# Designing a minibinder against a bacterial glycosyl-hydrolase 97 protein

The target is a bacterial glycosyl-hydrolase 97 C-terminal oligomerisation domain-containing protein.

Target sequence: MHFAERRGDTTWAHQIASFAIFDSPLLTMAAHPQAVLDNPAADVIKSIPAVWDETIVLPVSGIGELAIFARRTGEVWFLAAMCGPRARTIQVPLSFLGNAQYKASLVRDDKQKADAVVLENKTVQRSDSLTIEMTDGGGFVGRFVAWASRP

Starting binder sequence: GKTVTPDPLDENDTPAWYFLRVTDDDDDDDDEYYLVRVKNPKEAKLVVTVDDDDGDGDVVISLEPV

Computed backbone of the complex, before any changes:
Amino acid sequence: MHFAERRGDTTWAHQIASFAIFDSPLLTMAAHPQAVLDNPAADVIKSIPAVWDETIVLPVSGIGELAIFARRTGEVWFLAAMCGPRARTIQVPLSFLGNAQYKASLVRDDKQKADAVVLENKTVQRSDSLTIEMTDGGGFVGRFVAWASRP
Amino acid sequence: GKTVTPDPLDENDTPAWYFLRVTDDDDDDDDEYYLVRVKNPKEAKLVVTVDDDDGDGDVVISLEPV
């Protein structure tokens, strides 16, 4: 077989993260409607805005191998990461968060199924760090909503 | 040739989400599906074209100004 290697071997979490990282007016991913609508991360996916008030490219990012962005719309933060073909585990400080408690919805790679995700919910604050484990071609999205974000 | 059917996912319009179903007329069981996000549907509309010259037809997903 002499065809070039296909670069479409990315996880669902990677592709979801691309919607939070890329600023393109048009983004696509291969996805059957049922797989999207039934996904435990569907609410996070739908909430990813196309316009951001603030963007921070985190220092651990590496050109062509790792992208990690913290981005804000209104009072909501997103942390999005994509890795290249090599699996990565990174530690990410949450110091981009405001001085509040946040409800975090974390969309992680499923190590057994590239087209599935693991959703984790927890409370965090800016002094915390997250461990992000990404498989080959993997990714991550976290959505952070402040507790008393609306009186 | 191929036929493409866009189906809007969300009645809240910014960003706009679509499912695209791509049906190959020569292979009725080989549908492809895409999730598509358009940043601002009030400024640009989704355009899908099929280049059927090769017999396997390439699907091109693009935007045109409104």

Every structure and binding outcome described here is a computational prediction, not a measurement.

## Mutant 1

What does Arg37Lys do in the binder's third strand?

Prediction: Binding is weaker. Arg37 lies against target Phe19 and Ala50 and hydrogen-bonds to the backbones of target Phe19, Leu27 and Pro49. Lysine keeps the charge with fewer hydrogen-bond donors, but the mutant cannot be placed reliably, leaving the cause uncertain.

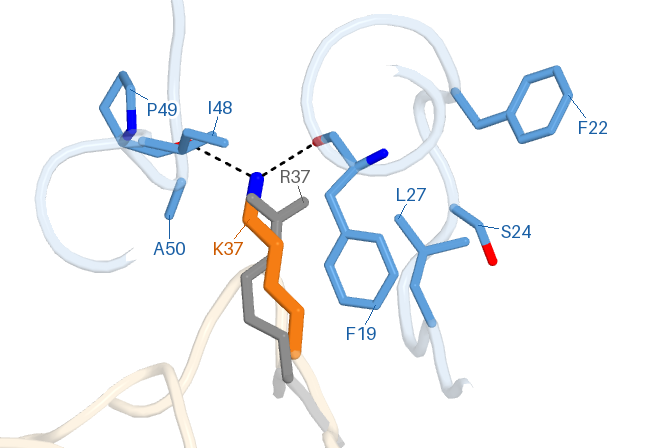
Arg37Lys near target Phe19, Leu27, Pro49 and Ala50, with the old side chain gray, the new one orange and target residues blue. Dashes in these pictures mark polar contacts in a single prediction; the text counts only contacts that most of the models share.

## Mutant 2

How does Leu9Trp, in the binder's first strand, affect binding?

Prediction: Binding is much stronger. Leucine only grazes target Leu37, whereas tryptophan spreads across target Val36, Leu37, Ala42, Ile45 and Lys46, with a backbone hydrogen bond involving the last. The larger ring probably covers a hydrophobic helical surface that leucine leaves exposed. This mutant becomes the parent sequence.

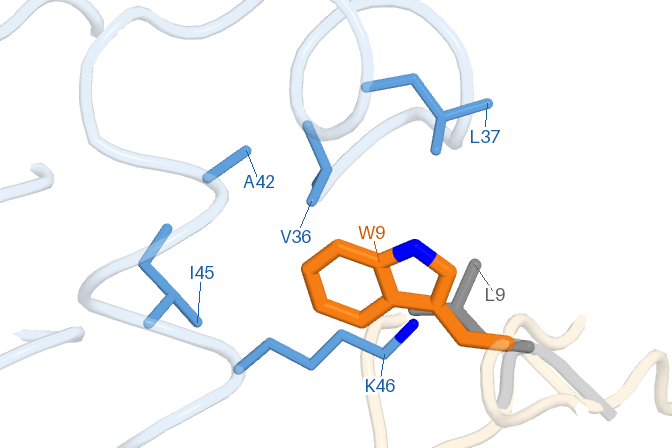
Leu9Trp beside target Val36, Leu37, Ala42, Ile45 and Lys46.

## Mutant 3

What follows from Tyr34Phe, which removes a hydroxyl from the binder's third strand?

Prediction: Binding is essentially unchanged. Tyrosine rests on target Ala30, while phenylalanine only brushes target Met29, Ala30 and Ala31. The hydroxyl seems to contribute little, and the parent sequence stays.

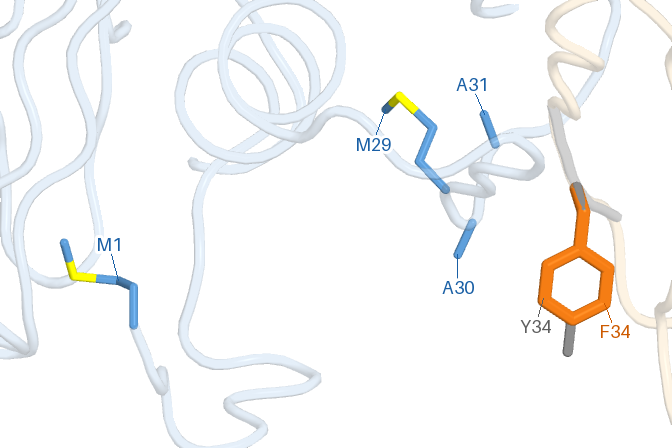
Tyr34Phe beside target Met29, Ala30 and Ala31.

## Mutant 4

How does the binder fare with Trp9Ser+Leu35Phe+Val36Leu+Arg37Gln?

Prediction: It is a far poorer binder, with no dependable pose. Serine removes the ring covering the target's helices. The other substitutions alter binder positions 35 to 37, which run alongside target Leu27, Thr28 and Met29. Disturbing both regions may be too much, but no single substitution can be blamed.

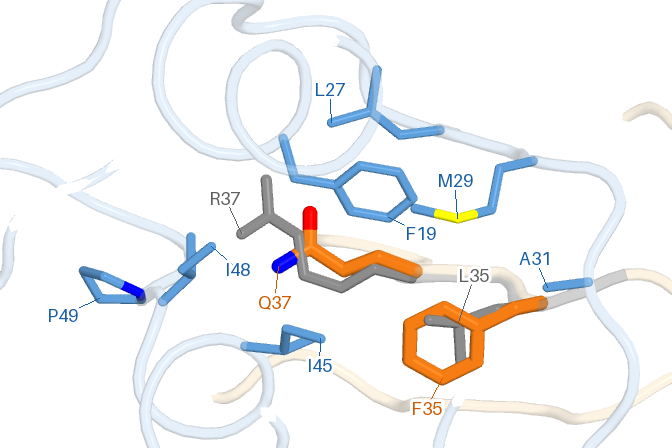
Arg37Gln and Leu35Phe near target Phe19, Leu27, Met29 and Pro49.

## Mutant 5

What happens with Tyr33Ser+Lys39Arg, toward opposite ends of the binder's third strand?

Prediction: The calculation has no real preference, so the parent sequence stays. Ser33 gives up tyrosine's packing on target His32 and Pro33 but keeps the backbone bond to target Ala31. Arg39 reproduces lysine's contacts with target Pro25 and Ala50. Binder Arg21 now reaches target Pro33, perhaps offsetting the missing ring.

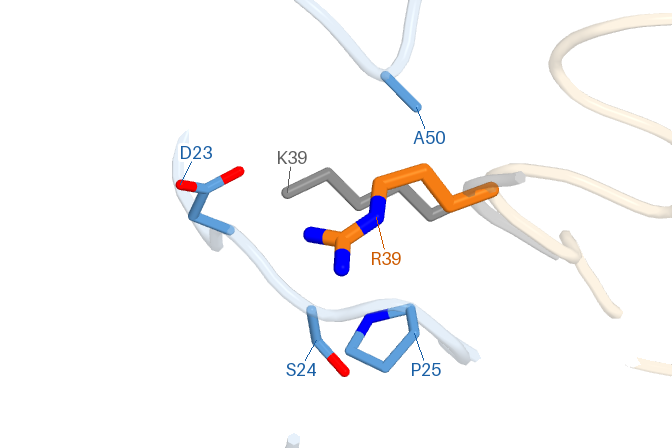
Lys39Arg beside target Pro25 and Ala50.

## Mutant 6

What is the effect of Asp10Ser+Pro15Thr, in the binder's first and second strands?

Prediction: The calculation favors this mutant. Ser10 settles against target Lys46, which aspartate only skims in the parent sequence. Pro15 has no lasting contact there, but Thr15 meets target Pro49 and Ala50 and hydrogen-bonds to the latter's backbone. Binder Thr14 and Lys39 also reach target Val51.

Unlike proline, threonine can donate hydrogen bonds, which may suit this target loop, although the substitutions are not tested separately. Both enter the parent sequence.

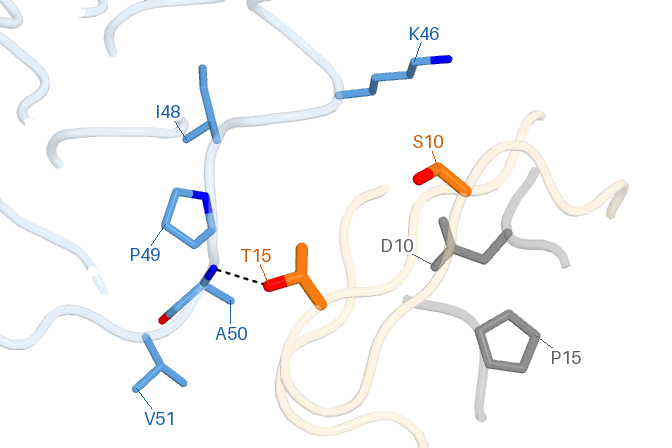
Pro15Thr and Asp10Ser near target Lys46, Pro49, Ala50 and Val51, with the old binder laid onto the new pose.

## Mutant 7

What does Trp17Asp do in the binder's second strand?

Prediction: Binding is much weaker. Tryptophan sits against target Phe19, Ile45 and Lys46 and hydrogen-bonds to the Lys46 backbone. Aspartate holds no stable contact, and binder Trp9, Thr14 and Thr15 lose some packing too. A short, charged side chain is probably ill suited to this largely nonpolar site.

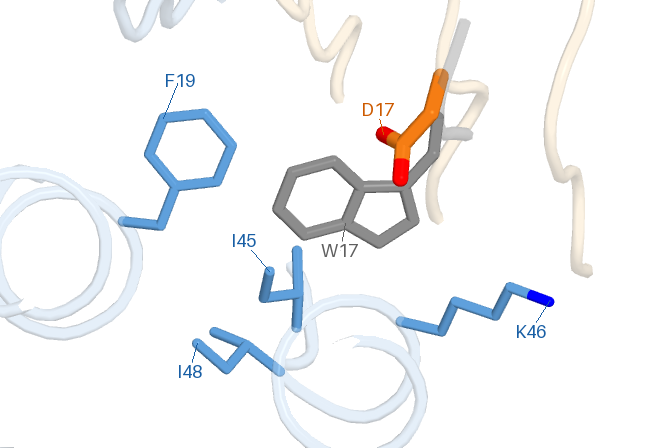
Trp17Asp beside target Phe19, Ile45 and Lys46.

## Mutant 8

How does Ser10Asp+Tyr33Lys, adding a charge to each of two binder strands, perform?

Prediction: It is strongly disfavored. Asp10 forms a salt bridge with target Lys46, and Lys33 keeps tyrosine's contacts with target Ala31, His32 and Pro33. However, binder Thr14 loses target Val51, and binder Thr15 loses target Pro49 and its hydrogen bond to Ala50. Loosening along that loop may outweigh the salt bridge.

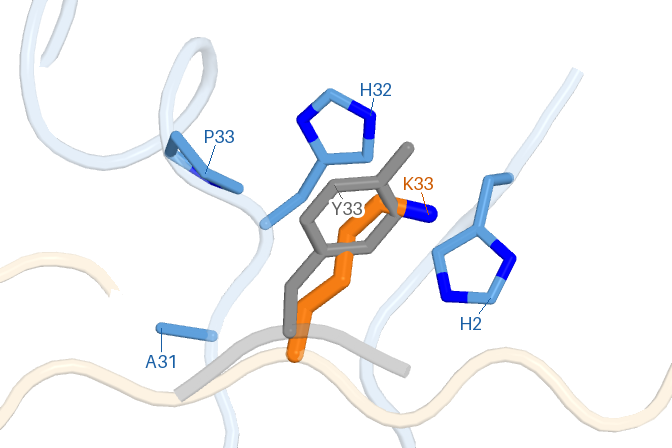
Tyr33Lys beside target Ala31, His32 and Pro33.

## Mutant 9

What comes of Phe19Val+Val36Ala+Leu46Phe+Ile61Ala, spread over four binder strands?

Prediction: The mutant is a poorer binder. Val19 keeps target Val36 but loses Pro33 and Leu37, while Ala36 scarcely reaches target Thr28. Ala61 trades target Leu26 and Thr28 for Met1 and Phe3. Phe46 gains packing on target Leu26, but binder Trp9 loses target Val36 and Leu37. Together, the smaller side chains probably give up more nonpolar contact than is gained.

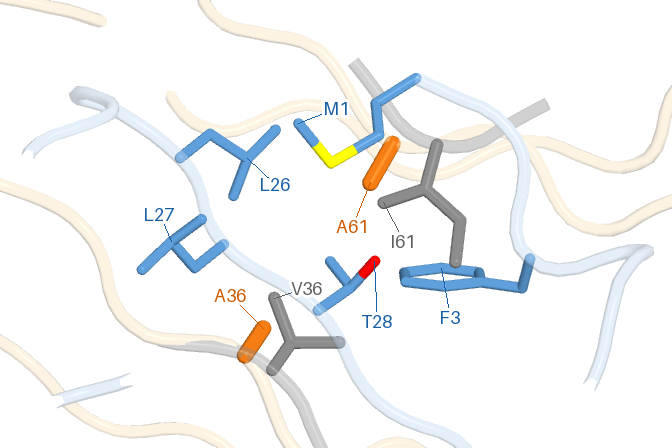
Ile61Ala and Val36Ala near target Met1, Phe3, Leu26 and Thr28.

## Mutant 10

What happens when Lys39Gln removes a charge from the binder's third strand?

Prediction: Binding stays about level. Glutamine preserves the backbone bond to target Pro25 and the packing on target Pro25, Ala50 and Val51, adding a hydrogen bond to the Ala50 backbone. Positive charge appears unnecessary here. The parent sequence keeps lysine.

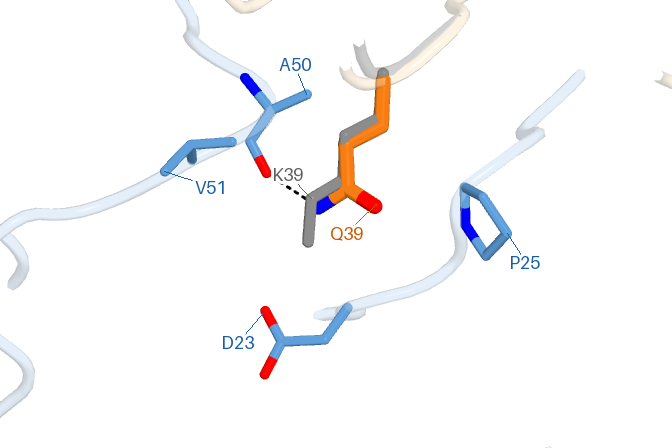
Lys39Gln beside target Pro25, Ala50 and Val51.

## Mutant 11

How does Leu35Lys+Arg37Lys+Ser62Met+Leu63Ile, in the binder's third and fifth strands, fare?

Prediction: Binding is far weaker, and no trustworthy pose emerges. In the parent sequence, Leu35 touches target Phe19 and Val36, Arg37 bonds to the target's backbone, and Ser62 and Leu63 lie near target Leu26. Placing a charge at the nonpolar site of Leu35 is a plausible cause, but it is not isolated.

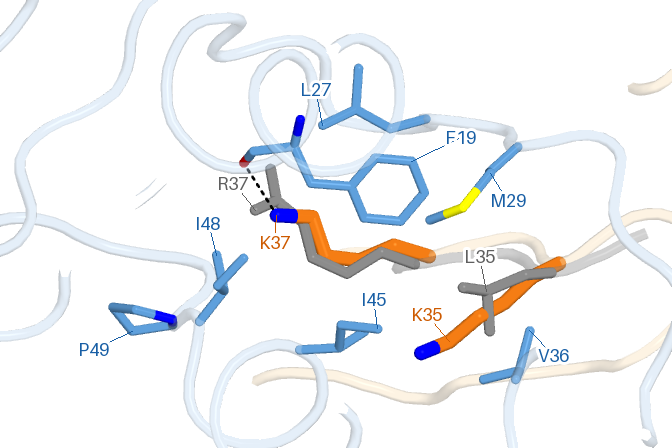
Arg37Lys and Leu35Lys near target Phe19, Leu27, Met29 and Val36.

## Mutant 12

What does Tyr33Ile do in the binder's third strand?

Prediction: The calculation strongly disfavors it. Isoleucine keeps the backbone bond to target Ala31 and the packing on Pro33 but loses His32, while binder Phe19 loses target Pro33. Since serine is tolerated here in mutant 5 with even less packing, these contacts do not explain so large a drop.

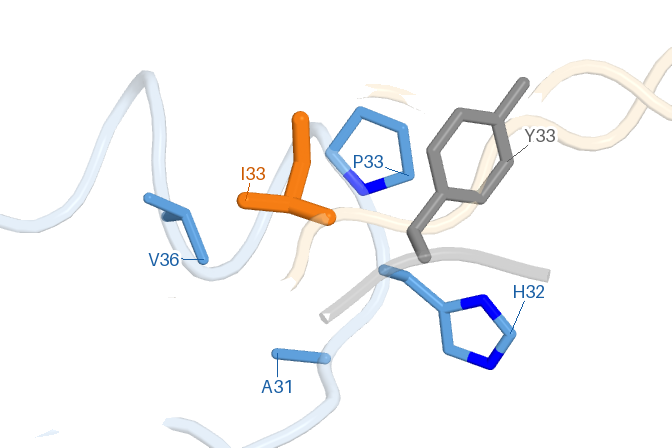
Tyr33Ile beside target Ala31, His32 and Pro33.

## Mutant 13

What results from Phe19Ala+Arg37Lys, in the binder's second and third strands?

Prediction: This is a much poorer binder. Phenylalanine spans target Pro33, Val36 and Leu37, whereas alanine only just reaches Val36. Lys37 retains arginine's hydrogen bonds, and binder Trp9 loses target Ala42. The missing ring is the likelier cause, though the pair changes together.

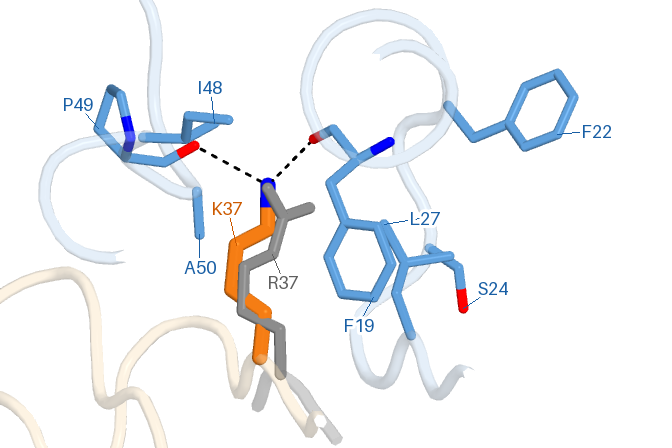
Arg37Lys beside target Phe19, Leu27, Pro49 and Ala50.

## Mutant 14

How does Thr14Val+Leu63Met, in a binder loop and the fifth strand, affect binding?

Prediction: Binding is weaker. Val14 touches target Val51 just as threonine does. Met63 keeps target Leu26 but loses leucine's contact with target Pro25. Flexible methionine may fit less snugly, although losing the threonine hydroxyl could also matter.

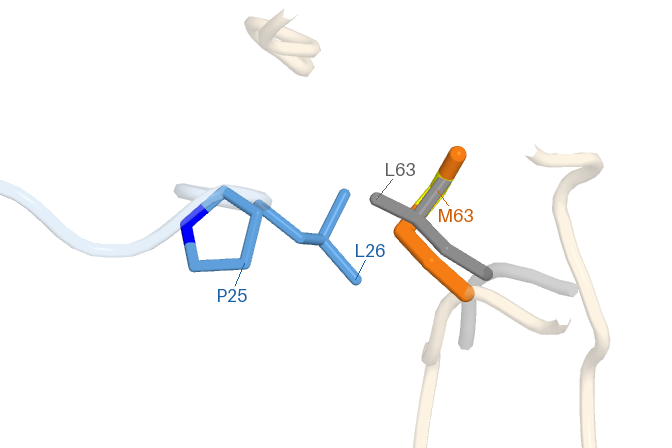
Leu63Met beside target Pro25 and Leu26.

## Mutant 15

What does Trp17Glu do in the binder's second strand?

Prediction: The mutant is disfavored. Glutamate still reaches target Lys46 but loses the hydrogen bond to its backbone and the packing on target Phe19 and Ile45. The drop is smaller than with aspartate, perhaps because of the longer reach, but neither acid appears to replace the ring.

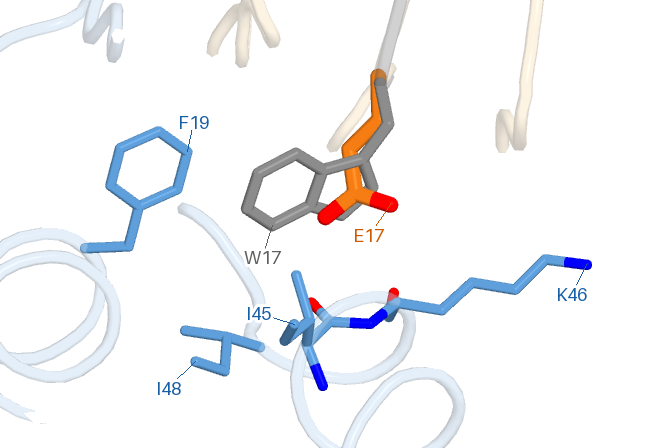
Trp17Glu beside target Phe19, Ile45 and Lys46.

## Mutant 16

What is the effect of Leu63Trp, in the binder's fifth strand?

Prediction: It gives a poorer binder. Tryptophan touches target Pro25 and Leu26, as leucine does, so the extra bulk finds no new partner. The contacts alone do not account for the decline.

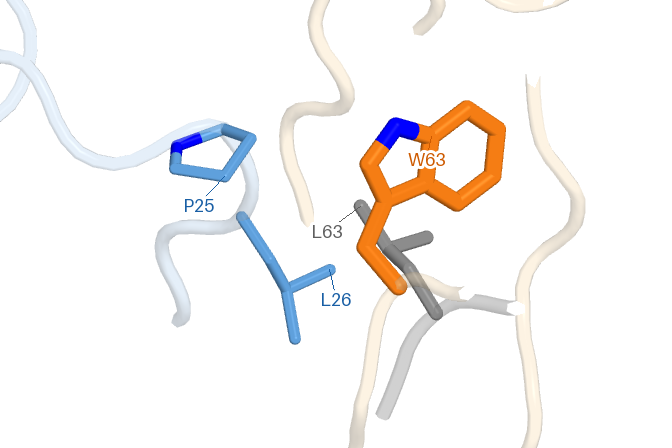
Leu63Trp beside target Pro25 and Leu26.

## Mutant 17

How does the binder fare with Asp7Glu+Pro8Lys+Tyr34Phe+Arg37Lys, in its first and third strands?

Prediction: Binding is stronger. Binder positions 7 and 8 make no lasting target contact before or after. Phe34 gains a backbone bond to target Ala31. Lys37 keeps arginine's contacts and adds packing on target Leu27 and Ile48, while binder Arg21 reaches target Pro33.

On earlier parent sequences, Tyr34Phe alone is neutral and Arg37Lys alone is disfavored, so the gain may depend on context or on the first-strand substitutions. All four are carried forward.

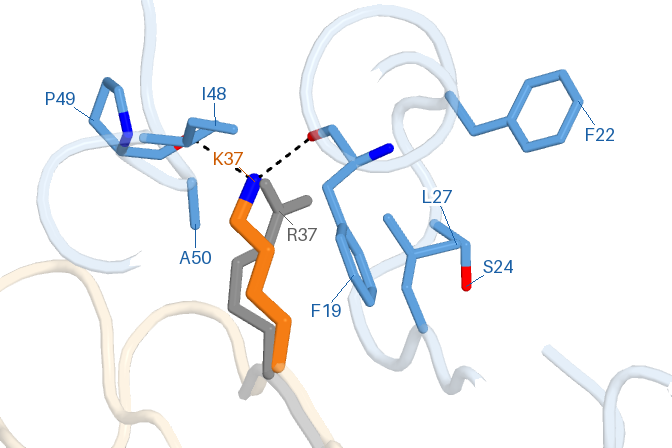
Arg37Lys beside target Phe19, Leu27, Ile48, Pro49 and Ala50.

## Mutant 18

What follows from Trp17Glu+Phe19Ile+Glu32Asp+Ser62Leu, across three binder strands?

Prediction: Binding is far weaker, with no reliable pose. Binder Glu32 and Ser62 have little or no target contact in the parent sequence, whereas Trp17 and Phe19 cover the target's helices. Removing both rings probably drives the loss, consistent with Trp17Glu being disfavored alone. The parent sequence stays.

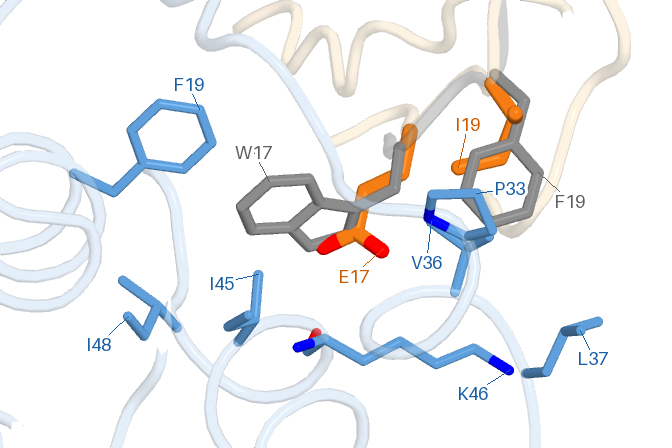
Trp17Glu and Phe19Ile near target Phe19, Pro33, Val36, Leu37, Ile45 and Lys46.

## What the predictions favor

The best design is mutant 17, a far better predicted binder than the start, with a confidently modelled interface. It carries Asp7Glu+Pro8Lys+Leu9Trp+Asp10Ser+Pro15Thr+Tyr34Phe+Arg37Lys.

Final binder sequence: GKTVTPEKWSENDTTAWYFLRVTDDDDDDDDEYFLVKVKNPKEAKLVVTVDDDDGDGDVVISLEPV

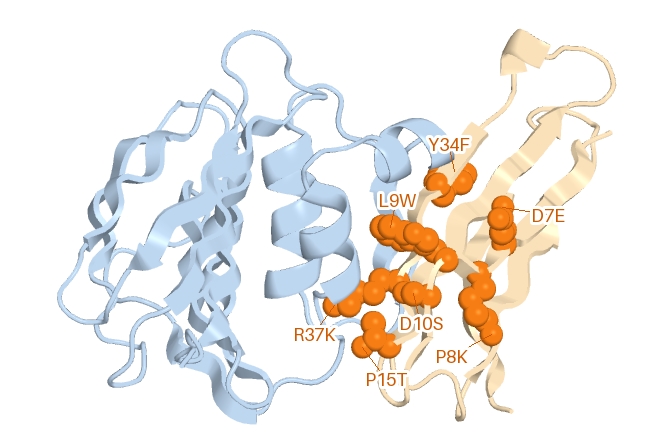
The final complex, with the target pale blue, the binder pale orange and side chains that differ from the start as orange spheres.

The predictions favor large aromatic side chains over the target's hydrophobic helices. Binder Trp9 and Trp17 have the most direct support, and binder Phe19 is supported by combined substitutions.

The modelled interface also relies on backbone pairing between the binder's third strand and target Pro25, Leu27, Met29 and Ala31. Along that strand, the calculation favors keeping Tyr33, nonpolar Leu35 and Val36, and a long, basic residue at 37, where the choice of lysine or arginine appears to depend on context. Position 34 accepts tyrosine or phenylalanine, and 39 accepts several long, polar side chains.

At the edges, the predictions favor small, polar binder Ser10 and Thr15 together against target Lys46, Pro49 and Ala50, and branched, nonpolar binder Ile61 and Leu63 over target Leu26.

They argue against acids at binder position 17, isoleucine at 33 and tryptophan at 63. Combinations that shrink position 19 or put a charge at 35 are also disfavored, and an added salt bridge or hydrogen bond does not by itself ensure stronger predicted binding.